User: The target is a DUF424 domain-containing protein from unclassified Candidatus Bathyarchaeota, and the binder is an antibody Fv.

Target sequence: MSEVYLRTSKHGRDTLVAVCDAELLGQTLKGGRVPFKVSEEFYKGIPGNIEEAIEAMHHATICNLVGKRIVEAAIDKKLVHSKAVIYFGDTPHAQIVKL

Starting design: VH: QITLKESGPTLVKPTQTLTLTCTFSGFSLDGGDVLVSWIRQPPGKALEWLASIYWNDGYANNPSLKSRLTVTKDTSKNQVVLTMTNMDPVDTATYYCARLLYLGQGPYAFDIWGQGTLVTVSS VL: DIQMTQSPSSLSTSVGDRVTITCRASQDIFDALAWYQQKPGKAPKLLIYAADNLESGVASRFSGSGSGTDFTFTISSLQPEDVATYFCQQSLVPPFTFGQGTKLEIK

Folding the sequences together gives this model.
Amino acid sequence: MSEVYLRTSKHGRDTLVAVCDAELLGQTLKGGRVPFKVSEEFYKGIPGNIEEAIEAMHHATICNLVGKRIVEAAIDKKLVHSKAVIYFGDTPHAQIVKL
Amino acid sequence: QITLKESGPTLVKPTQTLTLTCTFSGFSLDGGDVLVSWIRQPPGKALEWLASIYWNDGYANNPSLKSRLTVTKDTSKNQVVLTMTNMDPVDTATYYCARLLYLGQGPYAFDIWGQGTLVTVSS
Amino acid sequence: DIQMTQSPSSLSTSVGDRVTITCRASQDIFDALAWYQQKPGKAPKLLIYAADNLESGVASRFSGSGSGTDFTFTISSLQPEDVATYFCQQSLVPPFTFGQGTKLEIK
């Protein structure tokens, strides 16, 4: 059973890594400013674990994360500051642009 | 009521450094859901994003202008400052300060704009 | 950089007509696309975000659609106050880039 889905894509000089907790894929999250769809087009890459996702994030210029598992791990690794996190109900989401 | 207002010189000479201040109210630059941004528009031309700054001083610059731009903030005054070196007549534009609102799943939108300030670069 | 190309560059039509403006991205931007209205001498105003979501307070005659690389902005029934220039903008990755604009006028 995979922990996350991980998608890497290139956009000019940027490497975008999109990660969602595996169980969230395809869901529409409520409780934010707008509904948040965890779309397959954006998030469904390869299945993986947290360690693989963290490694991919180290090589990315932009990270987009949704789910308690991946966001908490990213905070723990100091890749995301907790103040950068927004919530859809109890589900955290963060986007990081490395500068 | 959310507002942003640009202030600074309206006329600069070539080679001079432009400093513009954005003063905002009605929101705080203290979380992950907003950035303050600078966008310019030459007369009759397309908008060009210059830079955005985050609560923790993280920011992104337009790479075409990267060596000329600095963005800083003063949270005690709700201000963001754009500094742009070596001004040239082609930099003549209306300069806007805008709030970049993060909407989840990646897409950002500039939801509130200042009125803009025209900066003319000429001898 | 992701280039945004709008079509048409200008458009003249009558009150009550349906208006369609298209925007094409040079690479996949999913739904990371916004539409803005700019009246002469004024700052841009956000109309639509995330391709098809109407900003609060914006009239329901405005709509957007599309994903990936091809996007459409529609005014269902043109009103006199809709005379403006309209811009698309990608927000997936920096530099955030804008279309060149579509100037809309009334015959």

How does this design sit on the target?

Expert: All structures and binding effects here are predicted rather than measured. Numbering runs sequentially along each chain, with HC marking the heavy chain and LC the light.

In CDR-H3, HC Y102 lies against target I86, H93 and Q95, and HC Q105 against target F36. LC F30 meets target H11, E41 and F42, while HC D111 and LC E55 form salt bridges with target R33. This design is the first running best.

User: What does HC L101->E do?

Expert: This CDR-H3 leucine rests against target R33. The variant ranks about the same and is not kept. Glutamate holds the contact and adds a salt bridge, whose benefit may be offset by the cost of taking a charge out of water.

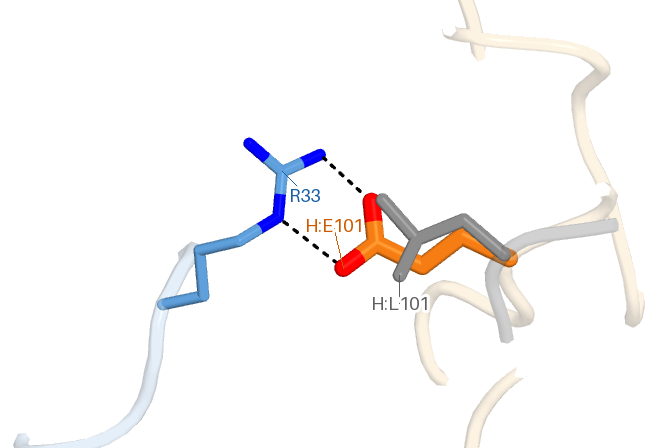
HC L101->E beside target R33, with the old side chain gray, the new one orange and target residues blue. The close-ups each come from a single predicted structure, whose polar contacts are dashed; the text goes by what most predictions agree on, which may be fewer bonds.

User: And HC G32->K with HC D33->E?

Expert: In CDR-H1, HC G32 hydrogen-bonds backbone to backbone with target K83, and HC D33 grazes target I86. Predicted affinity is essentially unchanged, so the running best stays. The lysine loses that bond, but the glutamate pairs with target R33 and leans on I86, and HC Y102 gains a hydrogen bond to target Q95. These changes may cancel.

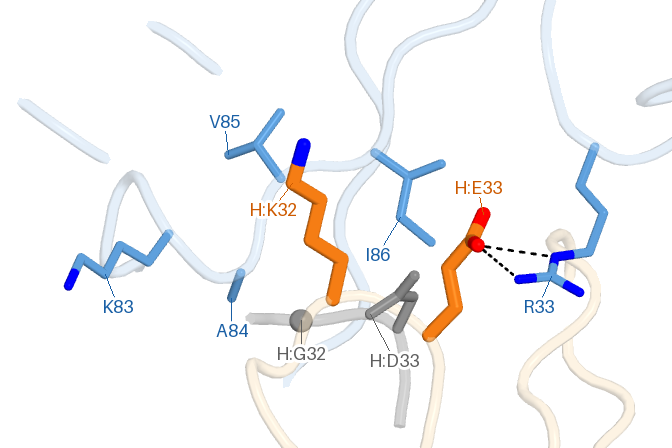
HC G32->K and HC D33->E with target R33, K83 and I86.

User: What about HC W55->E?

Expert: The CDR-H2 tryptophan lies against target H81 and K83. The ranking hardly moves, and tryptophan stays. Glutamate finds no lasting contact, while HC D33 gains a salt bridge to target R33 and HC Y102 a hydrogen bond to target Q95. Perhaps these compensate, or the ring contributes little.

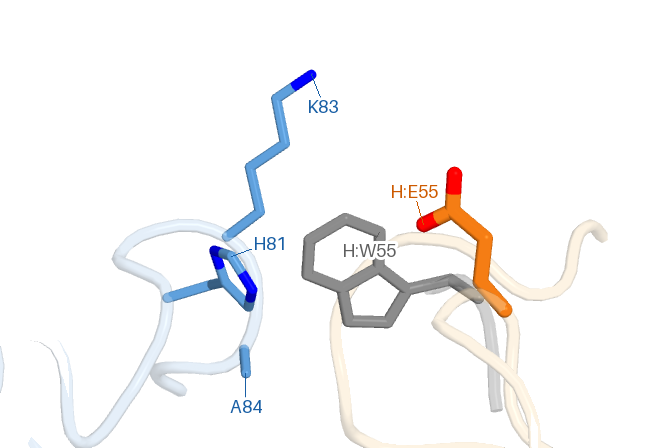
HC W55->E near target H81, K83 and A84.

User: How does LC V93->H fare?

Expert: This CDR-L3 valine touches target H11, D14 and I62. Predicted binding is weaker. The variant cannot be placed reliably, so no contacts explain the result, though the larger, polar ring may fit poorly.

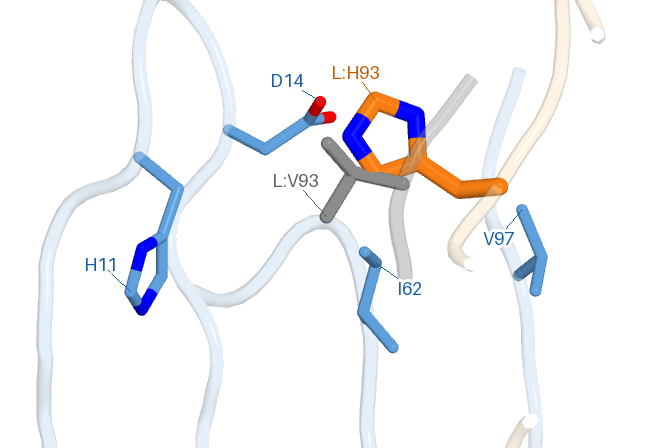
LC V93->H with target H11, D14, I62 and V97.

User: Suppose HC G32->W comes with LC Q27->Y?

Expert: The glycine has its backbone bond to target K83, and the CDR-L1 glutamine touches target H11. The pair ranks lower than the running best. Its pose is uncertain, and although added bulk is a plausible cause, neither mutation can be blamed alone.

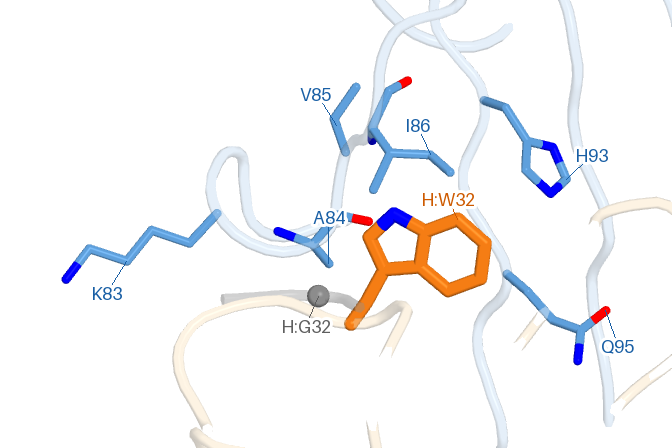
HC G32->W near target K83, A84, V85 and I86.

User: What happens with HC Q105->G and LC P94->Y?

Expert: Besides touching target F36, HC Q105 hydrogen-bonds to target S39 and, through its backbone, to H93. LC P94, in CDR-L3, only brushes target D14, I62 and V97. Predicted affinity increases greatly, and this variant becomes the running best.

Glycine keeps the backbone bond and tyrosine settles against target V97, while LC V93 loses contact with target H11 and I62. Glycine may let CDR-H3 sit more comfortably while the ring covers a hydrophobic patch, but this variant cannot separate the two effects.

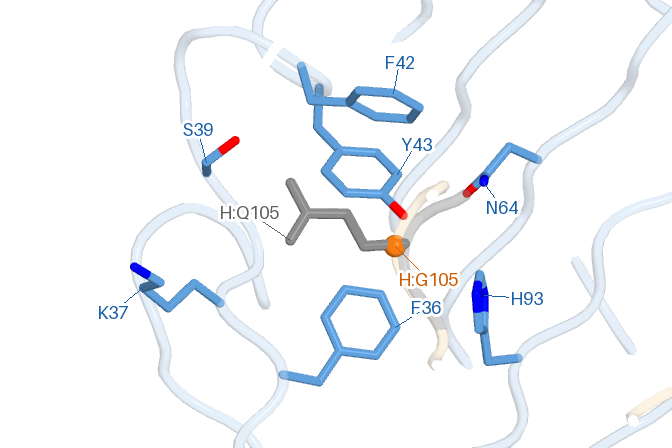
HC Q105->G with target F36, S39, N64 and H93.

User: From there, what does HC G105->P do?

Expert: The glycine binds target H93 through its backbone. With proline, predicted binding is far weaker. The ring touches target F36, but the backbone bond disappears, as does a hydrogen bond that HC Y102 makes to target N64 in the running best. Proline has no amide hydrogen and restricts the backbone, so it probably reshapes the loop.

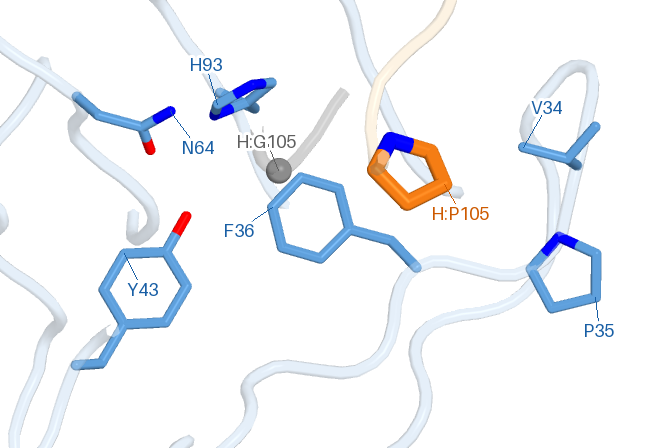
HC G105->P among target F36, N64 and H93.

User: And LC F30->Y?

Expert: This CDR-L1 phenylalanine sits against target H11, E41 and F42. The variant ranks far lower. Tyrosine retains target E41 and F42 but loses H11. The hydrogen bonds from LC Q27 to the target G12 backbone and from the LC D28 backbone to target H11 also go. The hydroxyl may lack room and displace the loop.

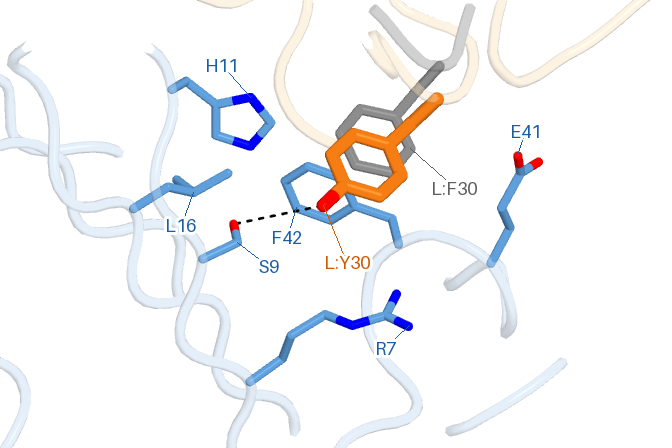
LC F30->Y with target H11, E41 and F42.

User: What about HC G104->W plus HC G105->Y?

Expert: HC G104 skims target F36, F88 and H93, and HC G105 has the backbone bond to H93. Predicted affinity decreases. Tryptophan reaches target V97, while tyrosine meets target L16, F42, I62 and Q95, with a backbone bond to the last. However, HC Y102 loses target N64 and Q95, and LC D1 loses its salt bridge to target R13. The rings seem to gain their contacts by shifting the binder away from better ones.

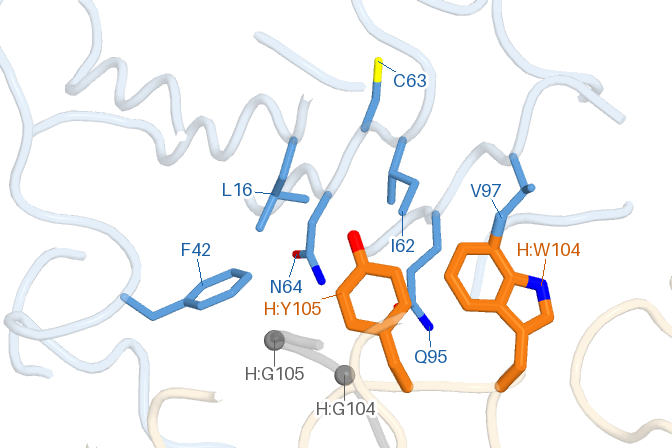
HC G104->W and HC G105->Y with target L16, F42, I62, Q95 and V97, the old binder overlaid on the new pose.

User: How about HC D33->Y with HC Y102->F?

Expert: Both original residues touch target I86. HC Y102 also lies against target H93 and Q95 and hydrogen-bonds to N64 and H93. Predicted binding is much weaker, and no dependable pose emerges. Losing the tyrosine hydroxyl is a plausible cause, but so is replacing the aspartate with a bulky ring.

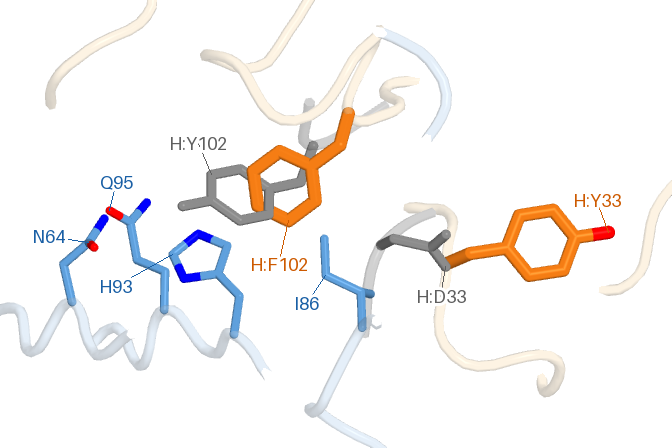
HC D33->Y and HC Y102->F with target N64, I86, H93 and Q95, the variant overlaid on the earlier design's pose.

User: What does HC G58->D do?

Expert: This CDR-H2 glycine makes only glancing contact with target L99. The variant ranks higher and becomes the running best. Aspartate also just grazes that leucine, so the contacts do not explain the gain.

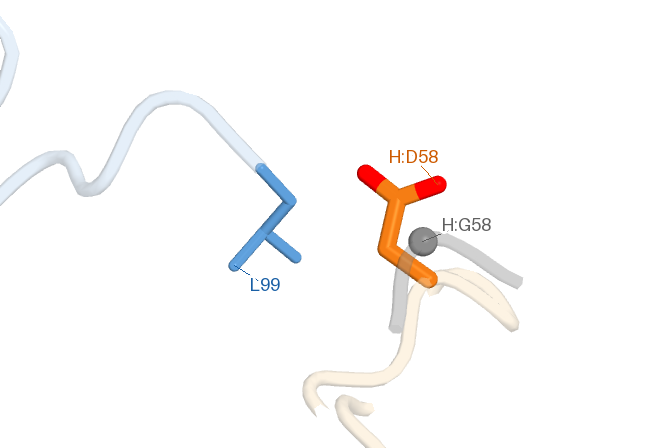
HC G58->D near target L99.

User: And reversing the charge, with HC D58->K?

Expert: The aspartate is scarcely in contact with target L99. Predicted affinity increases, and lysine is carried forward in the running best. Its contact is just as faint. Since both charges improve on glycine, an effect on loop shape or flexibility seems likelier than a specific charge pair, though lysine's advantage remains unexplained.

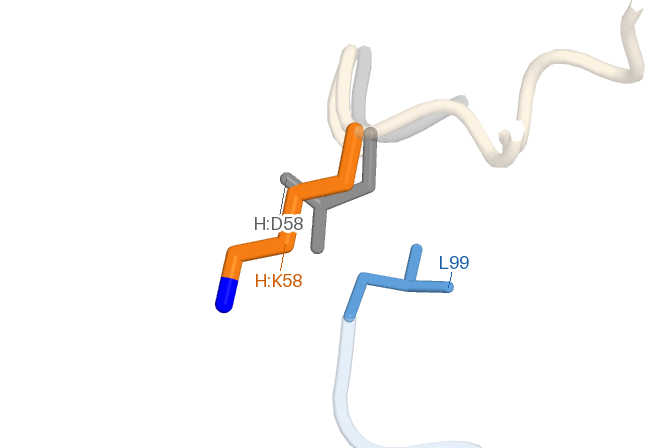
HC D58->K near target L99.

User: What comes of HC G32->E with HC G105->K?

Expert: These glycines make backbone bonds to target K83 and H93, respectively. Predicted affinity decreases sharply. Both bonds vanish, leaving glutamate brushing target K83 and lysine against target F36. The lost bonds may account for the drop, but each mutation's share is unknown.

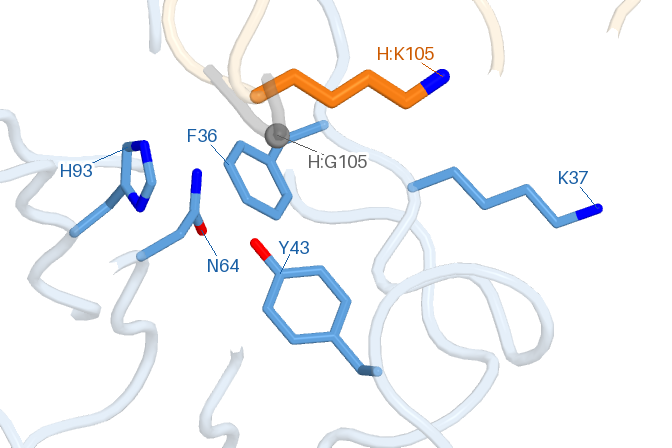
HC G105->K with target F36, K37, Y43, N64 and H93.

User: What about HC G105->Q alone?

Expert: This swaps the glycine bonded to target H93 for the starting residue. The variant ranks lower. Glutamine touches target F36 but here lacks the backbone bond it makes in the starting design. This single mutation shows that glycine itself helps, probably because its size or backbone freedom suits a close approach.

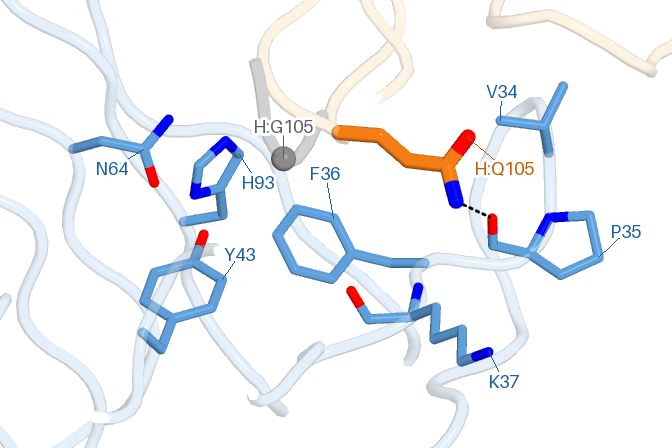
HC G105->Q with target F36, Y43, N64 and H93.

User: And HC Y59->N?

Expert: The CDR-H2 tyrosine lightly brushes target L99. Predicted binding is about the same, and the running best stands. Asparagine is equally peripheral, suggesting that this position contributes little.

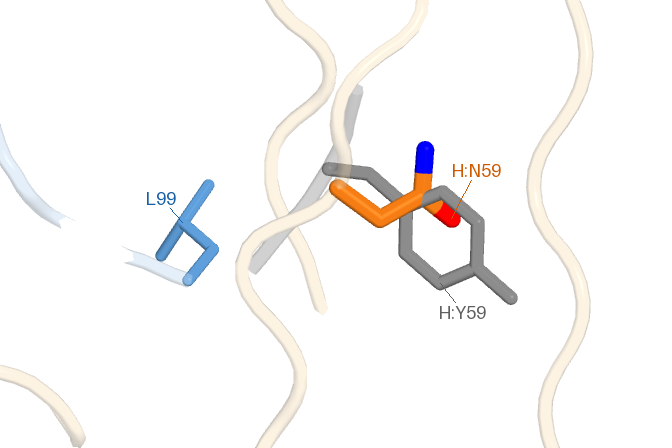
HC Y59->N near target L99.

User: How does HC L101->V with LC Y94->F compare?

Expert: The leucine rests on target R33 and the tyrosine on target V97. The variant ranks about level and is not adopted. Both replacements keep those contacts, while HC P63 picks up target R13 and LC V93 target H11. The hydroxyl of LC Y94 appears dispensable, although its removal is not tested alone.

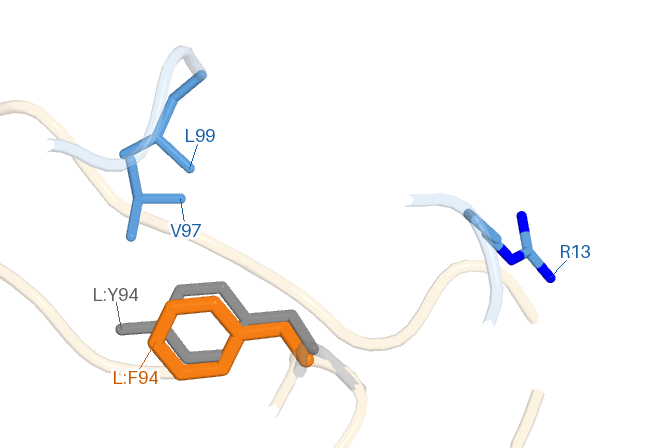
LC Y94->F with target R13, V97 and L99.

User: Which design is best overall?

Expert: It carries HC G58->K, HC Q105->G and LC P94->Y. It ranks far higher than the start, and its interface is predicted with confidence.

Final design: VH: QITLKESGPTLVKPTQTLTLTCTFSGFSLDGGDVLVSWIRQPPGKALEWLASIYWNDKYANNPSLKSRLTVTKDTSKNQVVLTMTNMDPVDTATYYCARLLYLGGGPYAFDIWGQGTLVTVSS VL: DIQMTQSPSSLSTSVGDRVTITCRASQDIFDALAWYQQKPGKAPKLLIYAADNLESGVASRFSGSGSGTDFTFTISSLQPEDVATYFCQQSLVYPFTFGQGTKLEIK

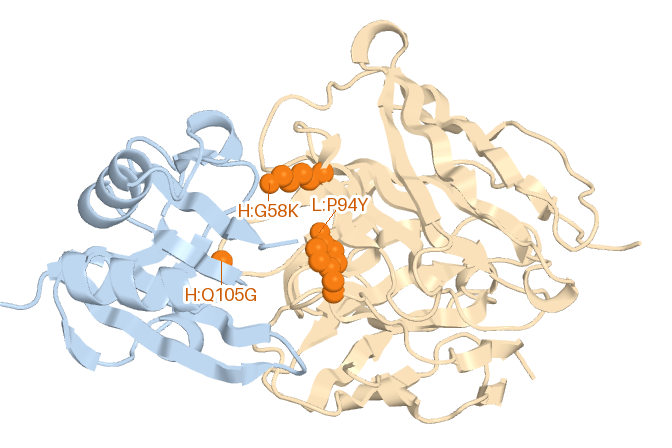
The whole final complex, with the target pale blue, the binder pale orange and side chains that differ from the start as orange spheres.

User: What does this target want from a binder?

Expert: The predictions favor well-placed aromatic rings supported by backbone hydrogen bonds. In CDR-H3, that means tyrosine at HC 102, bonding to target N64 and H93, and glycine at HC 105, with its backbone close to target H93. On the light chain, they favor phenylalanine at LC 30 against target H11, E41 and F42, valine over histidine at LC 93, and tyrosine or phenylalanine at LC 94 against target V97. Lysine is preferred at HC 58 for unclear reasons, while HC 55, 59 and 101 tolerate the replacements tried.

They disfavor proline or larger side chains at HC 105 and a hydroxyl on the LC 30 ring. Paired mutations also suggest caution with bulky rings at HC 32, 33 and 104 and LC 27. Extra salt bridges to target R33 bring no evident predicted gain, and new contacts seem a poor trade when they displace the hydrogen bonds of CDR-H3 or CDR-L1.